Designing an antibody against a Streptomyces cystatin domain

The target was a cystatin domain-containing protein from Streptomyces sp. GS7, possibly just one domain of it. The site was a patch of strands, together with part of a helix and a few loop residues.

Target sequence: MAATYFGLKESSKRAGRTNFLGLAEIEKAETRTVAGTMYYIQVKAGESSCKVAEEANWTPEGCGATDPANAKSCTMRVVHRAWQTAAPYELMGGTCKEL

Starting antibody Fv: VH: EVKLEESGGGLVQPGGSLKLSCAASGFDIYDYQTSWVRQTPDKRLELVAATARKTGNKYYPDSVKGRFTISRDRAKNTLYLQMSSLKSEDTAMYYCTRGHGFNDNVFEYWGQGTLVTVSA VL: DIVMTQSQKFMSTSVGDRVTVTCKASQNIQDWLAWYQQKPGQSPKGLIYSADDRFSGVPDRFIGSGSGTDFTLTISNVQSGDLAEYFCQQSYGLIPTFGAGTKLELK

Computed backbone of the complex, before any changes:
Amino acid sequence: MAATYFGLKESSKRAGRTNFLGLAEIEKAETRTVAGTMYYIQVKAGESSCKVAEEANWTPEGCGATDPANAKSCTMRVVHRAWQTAAPYELMGGTCKEL
Amino acid sequence: EVKLEESGGGLVQPGGSLKLSCAASGFDIYDYQTSWVRQTPDKRLELVAATARKTGNKYYPDSVKGRFTISRDRAKNTLYLQMSSLKSEDTAMYYCTRGHGFNDNVFEYWGQGTLVTVSA
Amino acid sequence: DIVMTQSQKFMSTSVGDRVTVTCKASQNIQDWLAWYQQKPGQSPKGLIYSADDRFSGVPDRFIGSGSGTDFTLTISNVQSGDLAEYFCQQSYGLIPTFGAGTKLELK
């Protein structure tokens, strides 16, 4: 879950969105051991009501997709390094920018 | 316009050291993955170092780990590759690259390259 | 490491032809595959990313396809400027790896 939420938030920032992409459904998640853990995540996501500029107010309960029936599939790769407590997640790419 | 200009290549003896520079313009080097990719005389391409855009995390293949160090100077908008304990196998054209705006490890822009020759 | 195999080292073609360059991954890499073009004496240039997405400015006669382990780059209406070496590259793992290249030559 944490890797998925990080990935959607970071994808939203890289895409220059005003509102975060919100989770509708996790369709698939796989992991691979690298120097840390690489997550390969497929979700359904759509626009949330939560503004990127107000990230401090973000919550998983309040920032899901507002129209989950019309959410679209996209993928993300997220690296998790538990020993990097200040920035343990890193988005490596995906297709969620295109939503 | 995105531009990448490598320098610092040359002839060096085995066991020697060399520092490559890549002057970047048209983008902030902290906003994109930047990398060094080499092409050996047999034309094979190999990533030798990459640095993540925000975190600055560094990535190396096993072939150079412990011998090469990638670094950045944001004030000069310049990427570096410090090479040490050089071997003949390190002889190659070294390219500086900028990653795709969204997808890391997708090398969108390449410089002209700087030649490193390691020979006794 | 993920090994990328381009089984054809050389391919001969003529201007106007349709040619297909193949690339095989040693494991499932989904669609995380890029293609690069390198003309003689030049740096590599990006053609395709995510298996079938063209970089900006790449003509639509360059067509990428495939997923999983088997990928192709098809060049329709080959032009003299397309005579170059073509490399595939996986971006699935933390450390990307490249195929050995396929050189497209004029008959």
């Amino acid at each position: 879950m944490a890797a998925t939420y990080f990935g959607l938030k970071e994808s939203s920032k890289r895409a220059g969105r005003t509102n975060f992409l919100g989770l509708a459904e996790i369709e698939k998640a796989e992991t691979r051991t690298v120097a840390g853990t690489m997550y390969y995540i497929q979700v359904k996501a759509g626009e949330s009501s939560c503004k990127v500029a107000e990230e401090a107010n973000w919550t998983p309960e309040g920032c899901g997709a507002t129209d989950p029936a019309n959410a679209k599939s996209c993928t993300m790769r997220v690296v998790h390094r538990a020993w990097q407590t200040a920035a343990p997640y890193e988005l490596m790419g995906g297709t969620c920018k295109e939503l | 316009e995105v531009k990448l200009e490598e320098s610092g290549g040359g002839l060096v003896q085995p066991g020697g050291s060399l520092k490559l520079s890549c002057a970047a313009s048209g983008f902030d080097i902290y906003d994109y993955q930047t990398s060094w990719v080499r092409q050996t005389p047999d034309k094979r391409l190999e990533l030798v170092a990459a640095t993540a855009r925000k975190t600055g995390n560094k990535y190396y293949p096993d072939s150079v780990k412990g011998r090469f160090t990638i670094s950045r100077d944001r004030a000069k908008n310049t990427l570096y590759l410090q090479m040490s304990s050089l071997k003949s196998e390190d002889t190659a054209m070294y390219y500086c690259t900028r990653g795709h705006g969204f997808n890391d490890n997708v090398f969108e822009y390449w410089g002209q390259g700087t030649l490193v020759t390691v020979s006794a | 490491d993920i090994v990328m195999t381009q089984s054809q080292k050389f391919m001969s073609t003529s201007v106007g032809d349709r040619v297909t360059v193949t690339c095989k991954a040693s494991q499932n890499i989904q669609d995380w595959l890029a293609w690069y073009q390198q003309k003689p004496g030049q740096s590599p240039k990006g053609l395709i990313y995510s298996a079938d997405d063209r970089f900006s400015g790449v003509p639509d006669r360059f067509i990428g396809s495939g997923s999983g382990t088997d990928f192709t780059l098809t060049i329709s209406n080959v032009q003299s400027g397309d005579l170059a070496e073509y490399f595939c590259q996986q971006s699935y793992g933390l450390i990307p790896t490249f195929g050995a290249g396929t050189k497209l030559e004029l008959k």

Numbering ran sequentially along each chain. Antibody residues carry VH or VL here, and the others belong to the target. Nothing was measured in a lab: every structure and every effect came from computer prediction. Each variant was compared with its parent, the best design up to that point.

The first variant, VH F102W in CDR-H3, ranked worse. The phenylalanine had lain against S11, R14, G94 and K97, between helix and strand, with a backbone hydrogen bond to R14. Tryptophan may have been too bulky there, though it gave no reliable structure to inspect.

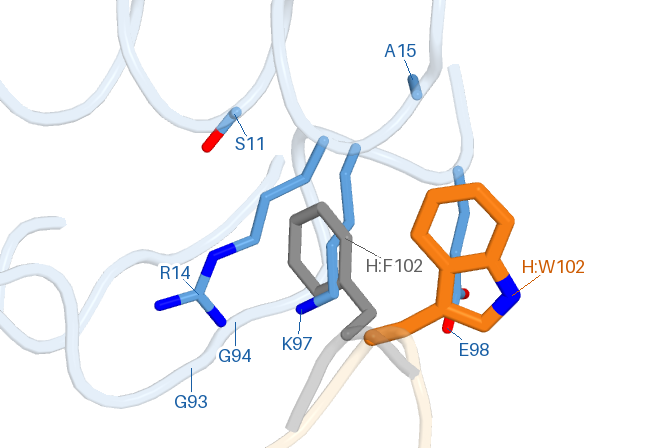
VH F102W near S11, R14, G94 and K97, with the old side chain gray, the new one orange and target residues blue. Each close-up shows one of several predicted models, with close polar atoms joined by dashes; only those that persist from model to model count as bonds in the text.

With VL L94P in CDR-L3, computed binding went down sharply. Leucine had rested on the hydrophobic pair V34 and M38. Proline has less reach and constrains the backbone, and either could have mattered, but the variant's placement was uncertain.

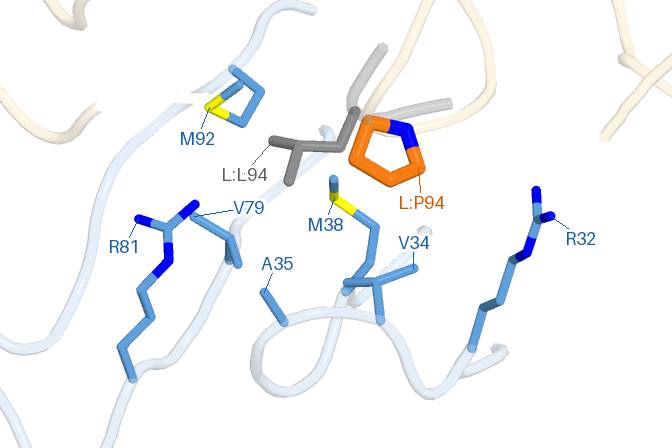
VL L94P near V34 and M38.

VL Y92R, in the same loop, scored below the parent. The tyrosine had lain against Y40 and hydrogen-bonded to it through the backbone. Arginine traded that ring for a positive charge near R32 and R77, a plausible cost, although the complex could not be modelled with confidence.

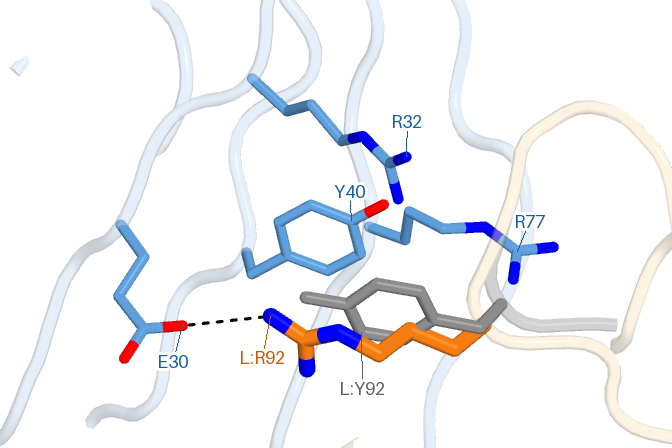
VL Y92R near R32, Y40 and R77.

VH D104L in CDR-H3 brought a large predicted loss. Despite the like charge of nearby E90, the aspartate had formed a salt bridge with R14, and it met M92 through both packing and a backbone hydrogen bond. No dependable pose emerged, but leucine cannot make that salt bridge, which probably mattered.

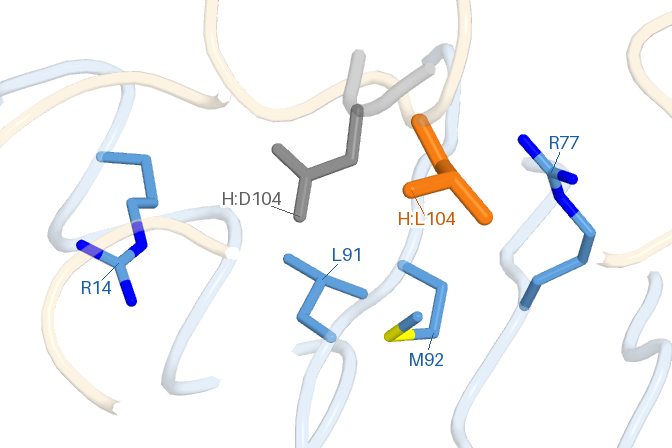
VH D104L near R14 and M92.

VH R53Y in CDR-H2 ranked level with the parent. Tyrosine kept the arginine's contact with R14 while removing a like-charge pairing. Elsewhere, gains such as a salt bridge from VL D52 to K97 may have been offset by losses such as the hydrogen bond from VH N57 to Q84.

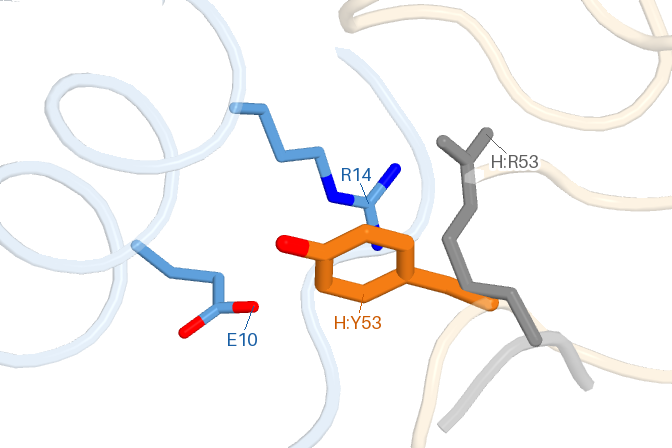
VH R53Y near E10 and R14.

Computed binding held steady with VL G93R in CDR-L3. Glycine had only grazed R32, M38, Y40 and R77. Arginine leaned against R32, adding contact but also like charge, and a salt bridge between VH K54 and E10 disappeared.

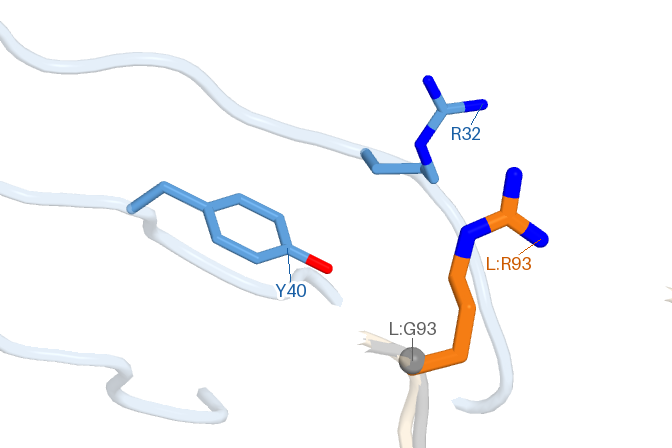
VL G93R near R32 and Y40.

VH T55V in CDR-H2 was predicted to be neutral. Threonine had hardly reached A87 and E90, whereas valine made a small hydrophobic contact with A87. The bridge from VH K54 to E10 was again lost.

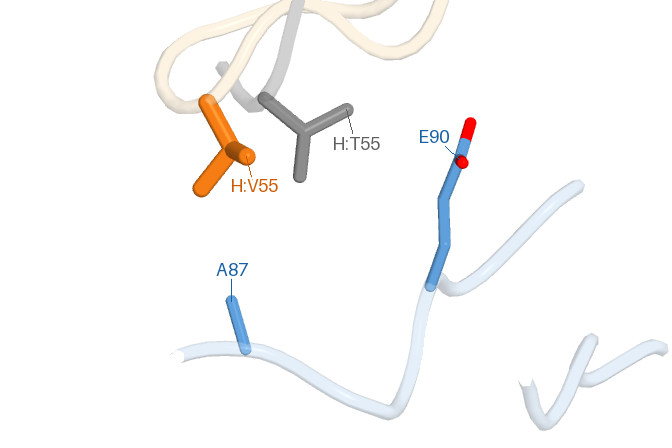
VH T55V near A87 and E90.

VL S91E in CDR-L3 was expected to reduce affinity. The serine had hydrogen-bonded to R77 through its backbone. Glutamate might seem a natural partner for arginine, but the longer side chain perhaps did not fit, and the modelled binding mode became uncertain.

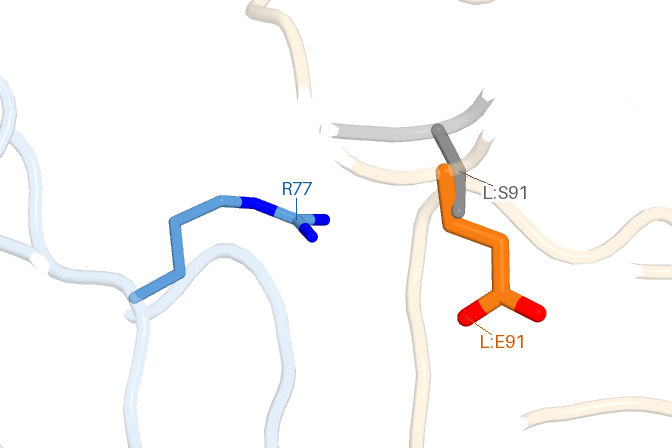
VL S91E near R77.

VL D53H in CDR-L2 ranked worse. The aspartate had sat close to the like charge of E98, so replacing it might have offered relief. The old contacts did not explain the result, and the new ones could not be trusted.

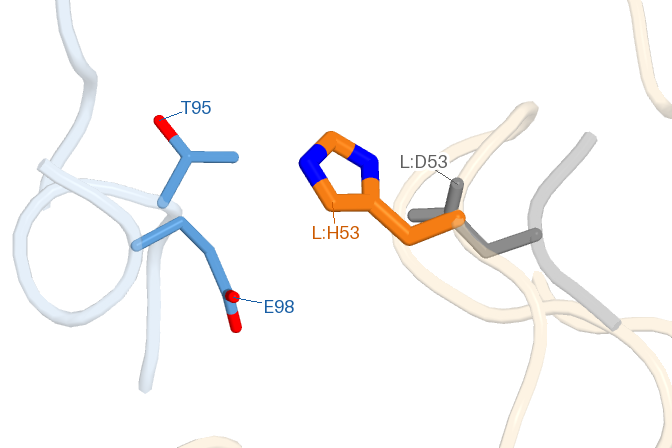
VL D53H near T95 and E98.

VL L94A scored far below the parent and left the pose unresolved. Alanine shortened the side chain that had reached V34 and M38, without proline's backbone constraint. Taken together, the two changes suggested that leucine's hydrophobic bulk was what counted.

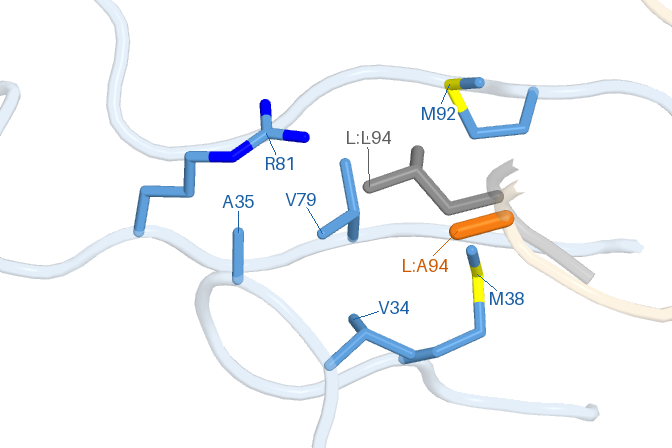
VL L94A near V34 and M38.

For VH N57S in CDR-H2, computed binding went down. The asparagine had hydrogen-bonded to both Q84 and E90. Serine is also polar, but was probably too short to serve both, although no firm structure was available to check.

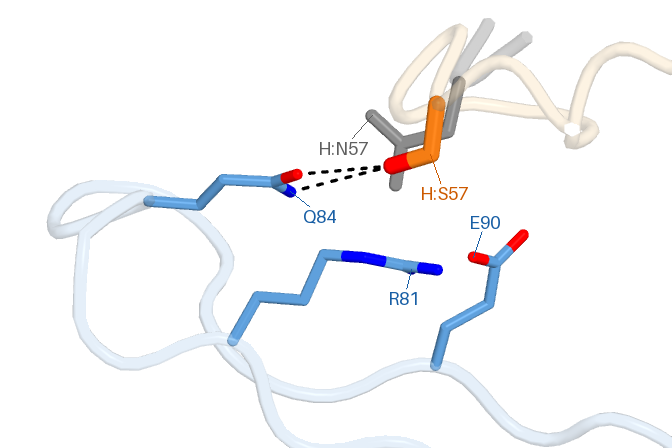
VH N57S near Q84 and E90.

A large predicted loss followed VL S91P, with no convincing arrangement of the complex. Proline may have distorted the backbone that bonded to R77. Alongside the glutamate result, this suggested a position suited to a small residue that leaves the loop's shape alone.

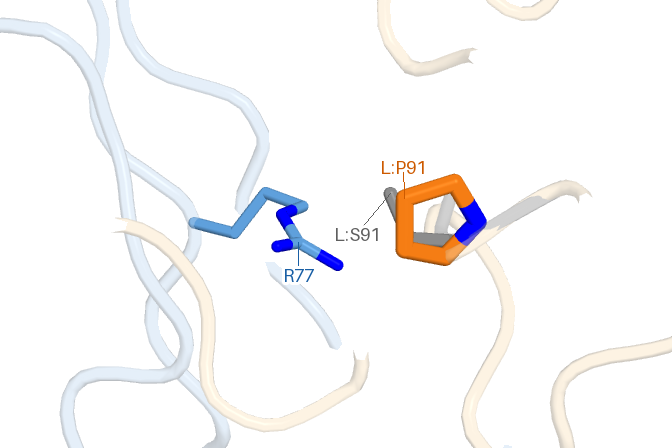
VL S91P near R77, with the variant laid onto the earlier design's pose.

VH F102M ranked better and became the parent. Methionine kept the contacts with S11 and R14, including the backbone hydrogen bond, and exchanged G94 and K97 for A15 on the helix. VL W32 also reached T75, while VH K54 lost its bridge to E10 and VL D53 no longer sat near E98. Given the tryptophan result, a slim, flexible side chain seemed to fit this space better than a ring.

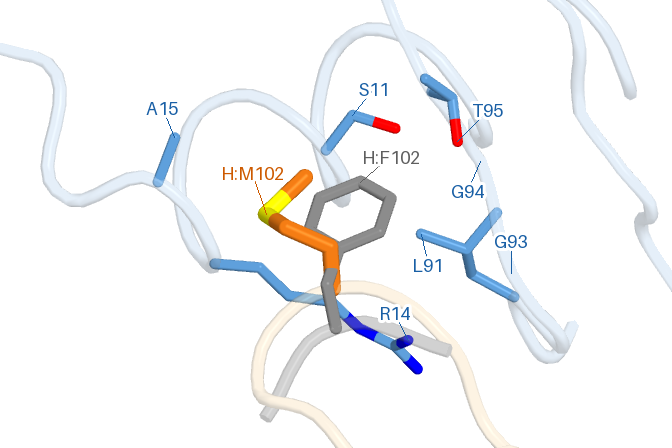
VH F102M near S11, R14, A15 and G94.

On that new parent, VH G101V in CDR-H3 left computed binding about the same. Glycine and valine alike only brushed R14, so the added side chain found little to engage, and the change was not kept.

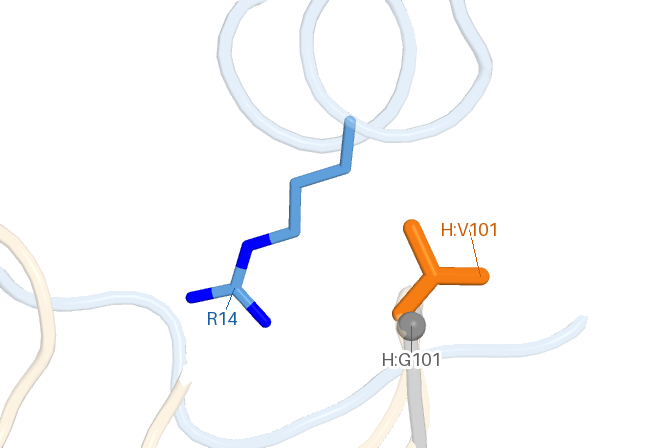
VH G101V near R14.

VH N103D, also in CDR-H3, was expected to enhance affinity and was carried forward alongside VH F102M. Asparagine had touched G93 and hydrogen-bonded to the backbone of G94. Aspartate, of similar shape but charged, instead formed a salt bridge with R77, the likely source of the gain. The surroundings shifted too: VH M102 gave up its S11 contact and moved its backbone hydrogen bond from R14 to G94, and VL S50 gained hydrogen bonds to K97.

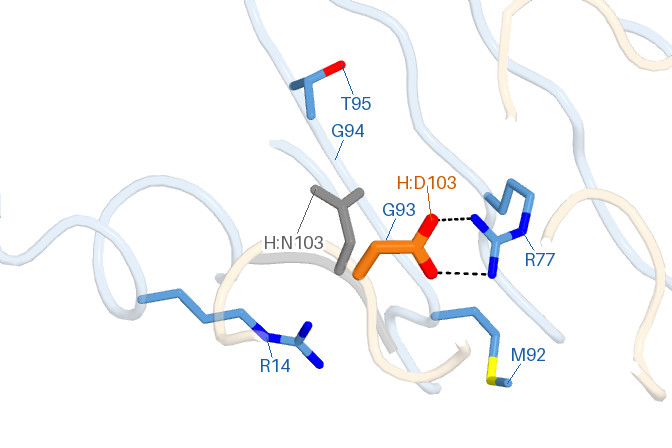
VH N103D near R77, G93 and G94.

VH G101V, made on the parent carrying both changes, gave a predicted gain and was kept. In this parent the glycine already had a backbone hydrogen bond to R14. Valine preserved it and added side-chain contact with R14, while VH M102 regained S11 and VH D103 touched G93. The previously neutral change apparently paid off once VH N103D had repositioned the loop's contacts.

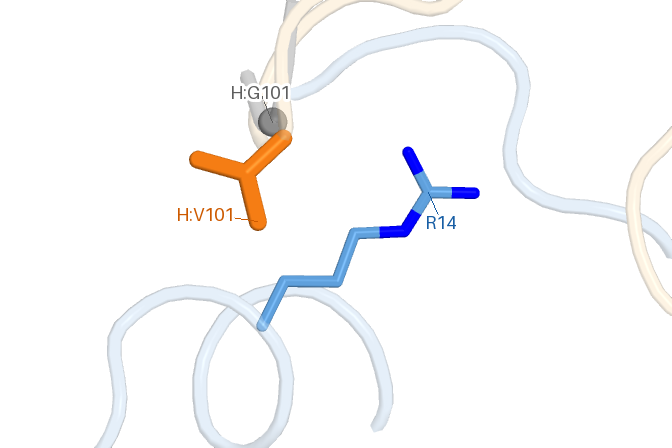
VH G101V near R14.

The best design overall was therefore VH G101V/F102M/N103D, with VL unchanged. It ranked far better than the start, and its interface was predicted with confidence.

Final sequence: VH: EVKLEESGGGLVQPGGSLKLSCAASGFDIYDYQTSWVRQTPDKRLELVAATARKTGNKYYPDSVKGRFTISRDRAKNTLYLQMSSLKSEDTAMYYCTRGHVMDDNVFEYWGQGTLVTVSA VL: DIVMTQSQKFMSTSVGDRVTVTCKASQNIQDWLAWYQQKPGQSPKGLIYSADDRFSGVPDRFIGSGSGTDFTLTISNVQSGDLAEYFCQQSYGLIPTFGAGTKLELK

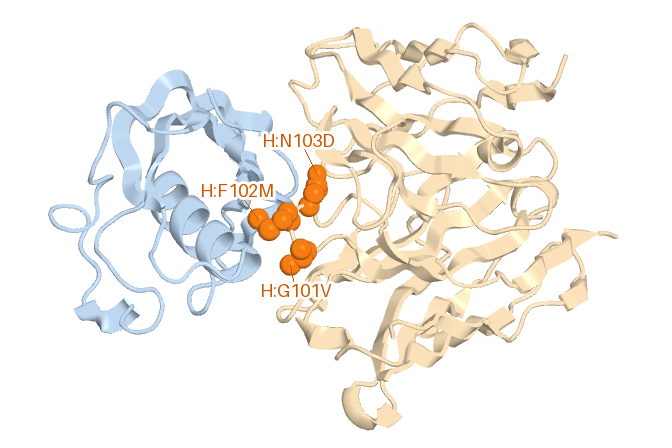
The whole final complex, with the target pale blue, the antibody pale orange and the side chains that differ from the start as orange spheres.

What, then, did this target want from a binder? Above all, the predictions favored a CDR-H3 that spanned helix and strand. That meant valine at VH 101 against R14, given the right neighbors, and flexible methionine at VH 102 against S11, R14 and A15. It also meant aspartates at VH 103 and VH 104, paired with R77 and R14, and backbone hydrogen bonds to M92 and G94.

Around that core, the predictions favored keeping the polar reach of VH N57 toward Q84 and E90, a small serine at VL 91 by R77, and an aromatic ring at VL 92 against Y40. They also favored aspartate at VL 53, which ended up paired with K97, and leucine at VL 94, although its early contacts with V34 and M38 were not evident in the final model. VH Y59, VL W32, VL S50 and VL D52 contributed contacts but were never varied, while VH 53, VH 55 and VL 93 each tolerated the one change tried.

The predictions argued against extra bulk at VH 102, removing the charge at VH 104 or VL 53, shortening VH 57 or VL 94, proline at VL 91 or VL 94, and long charged side chains at VL 91 or VL 92.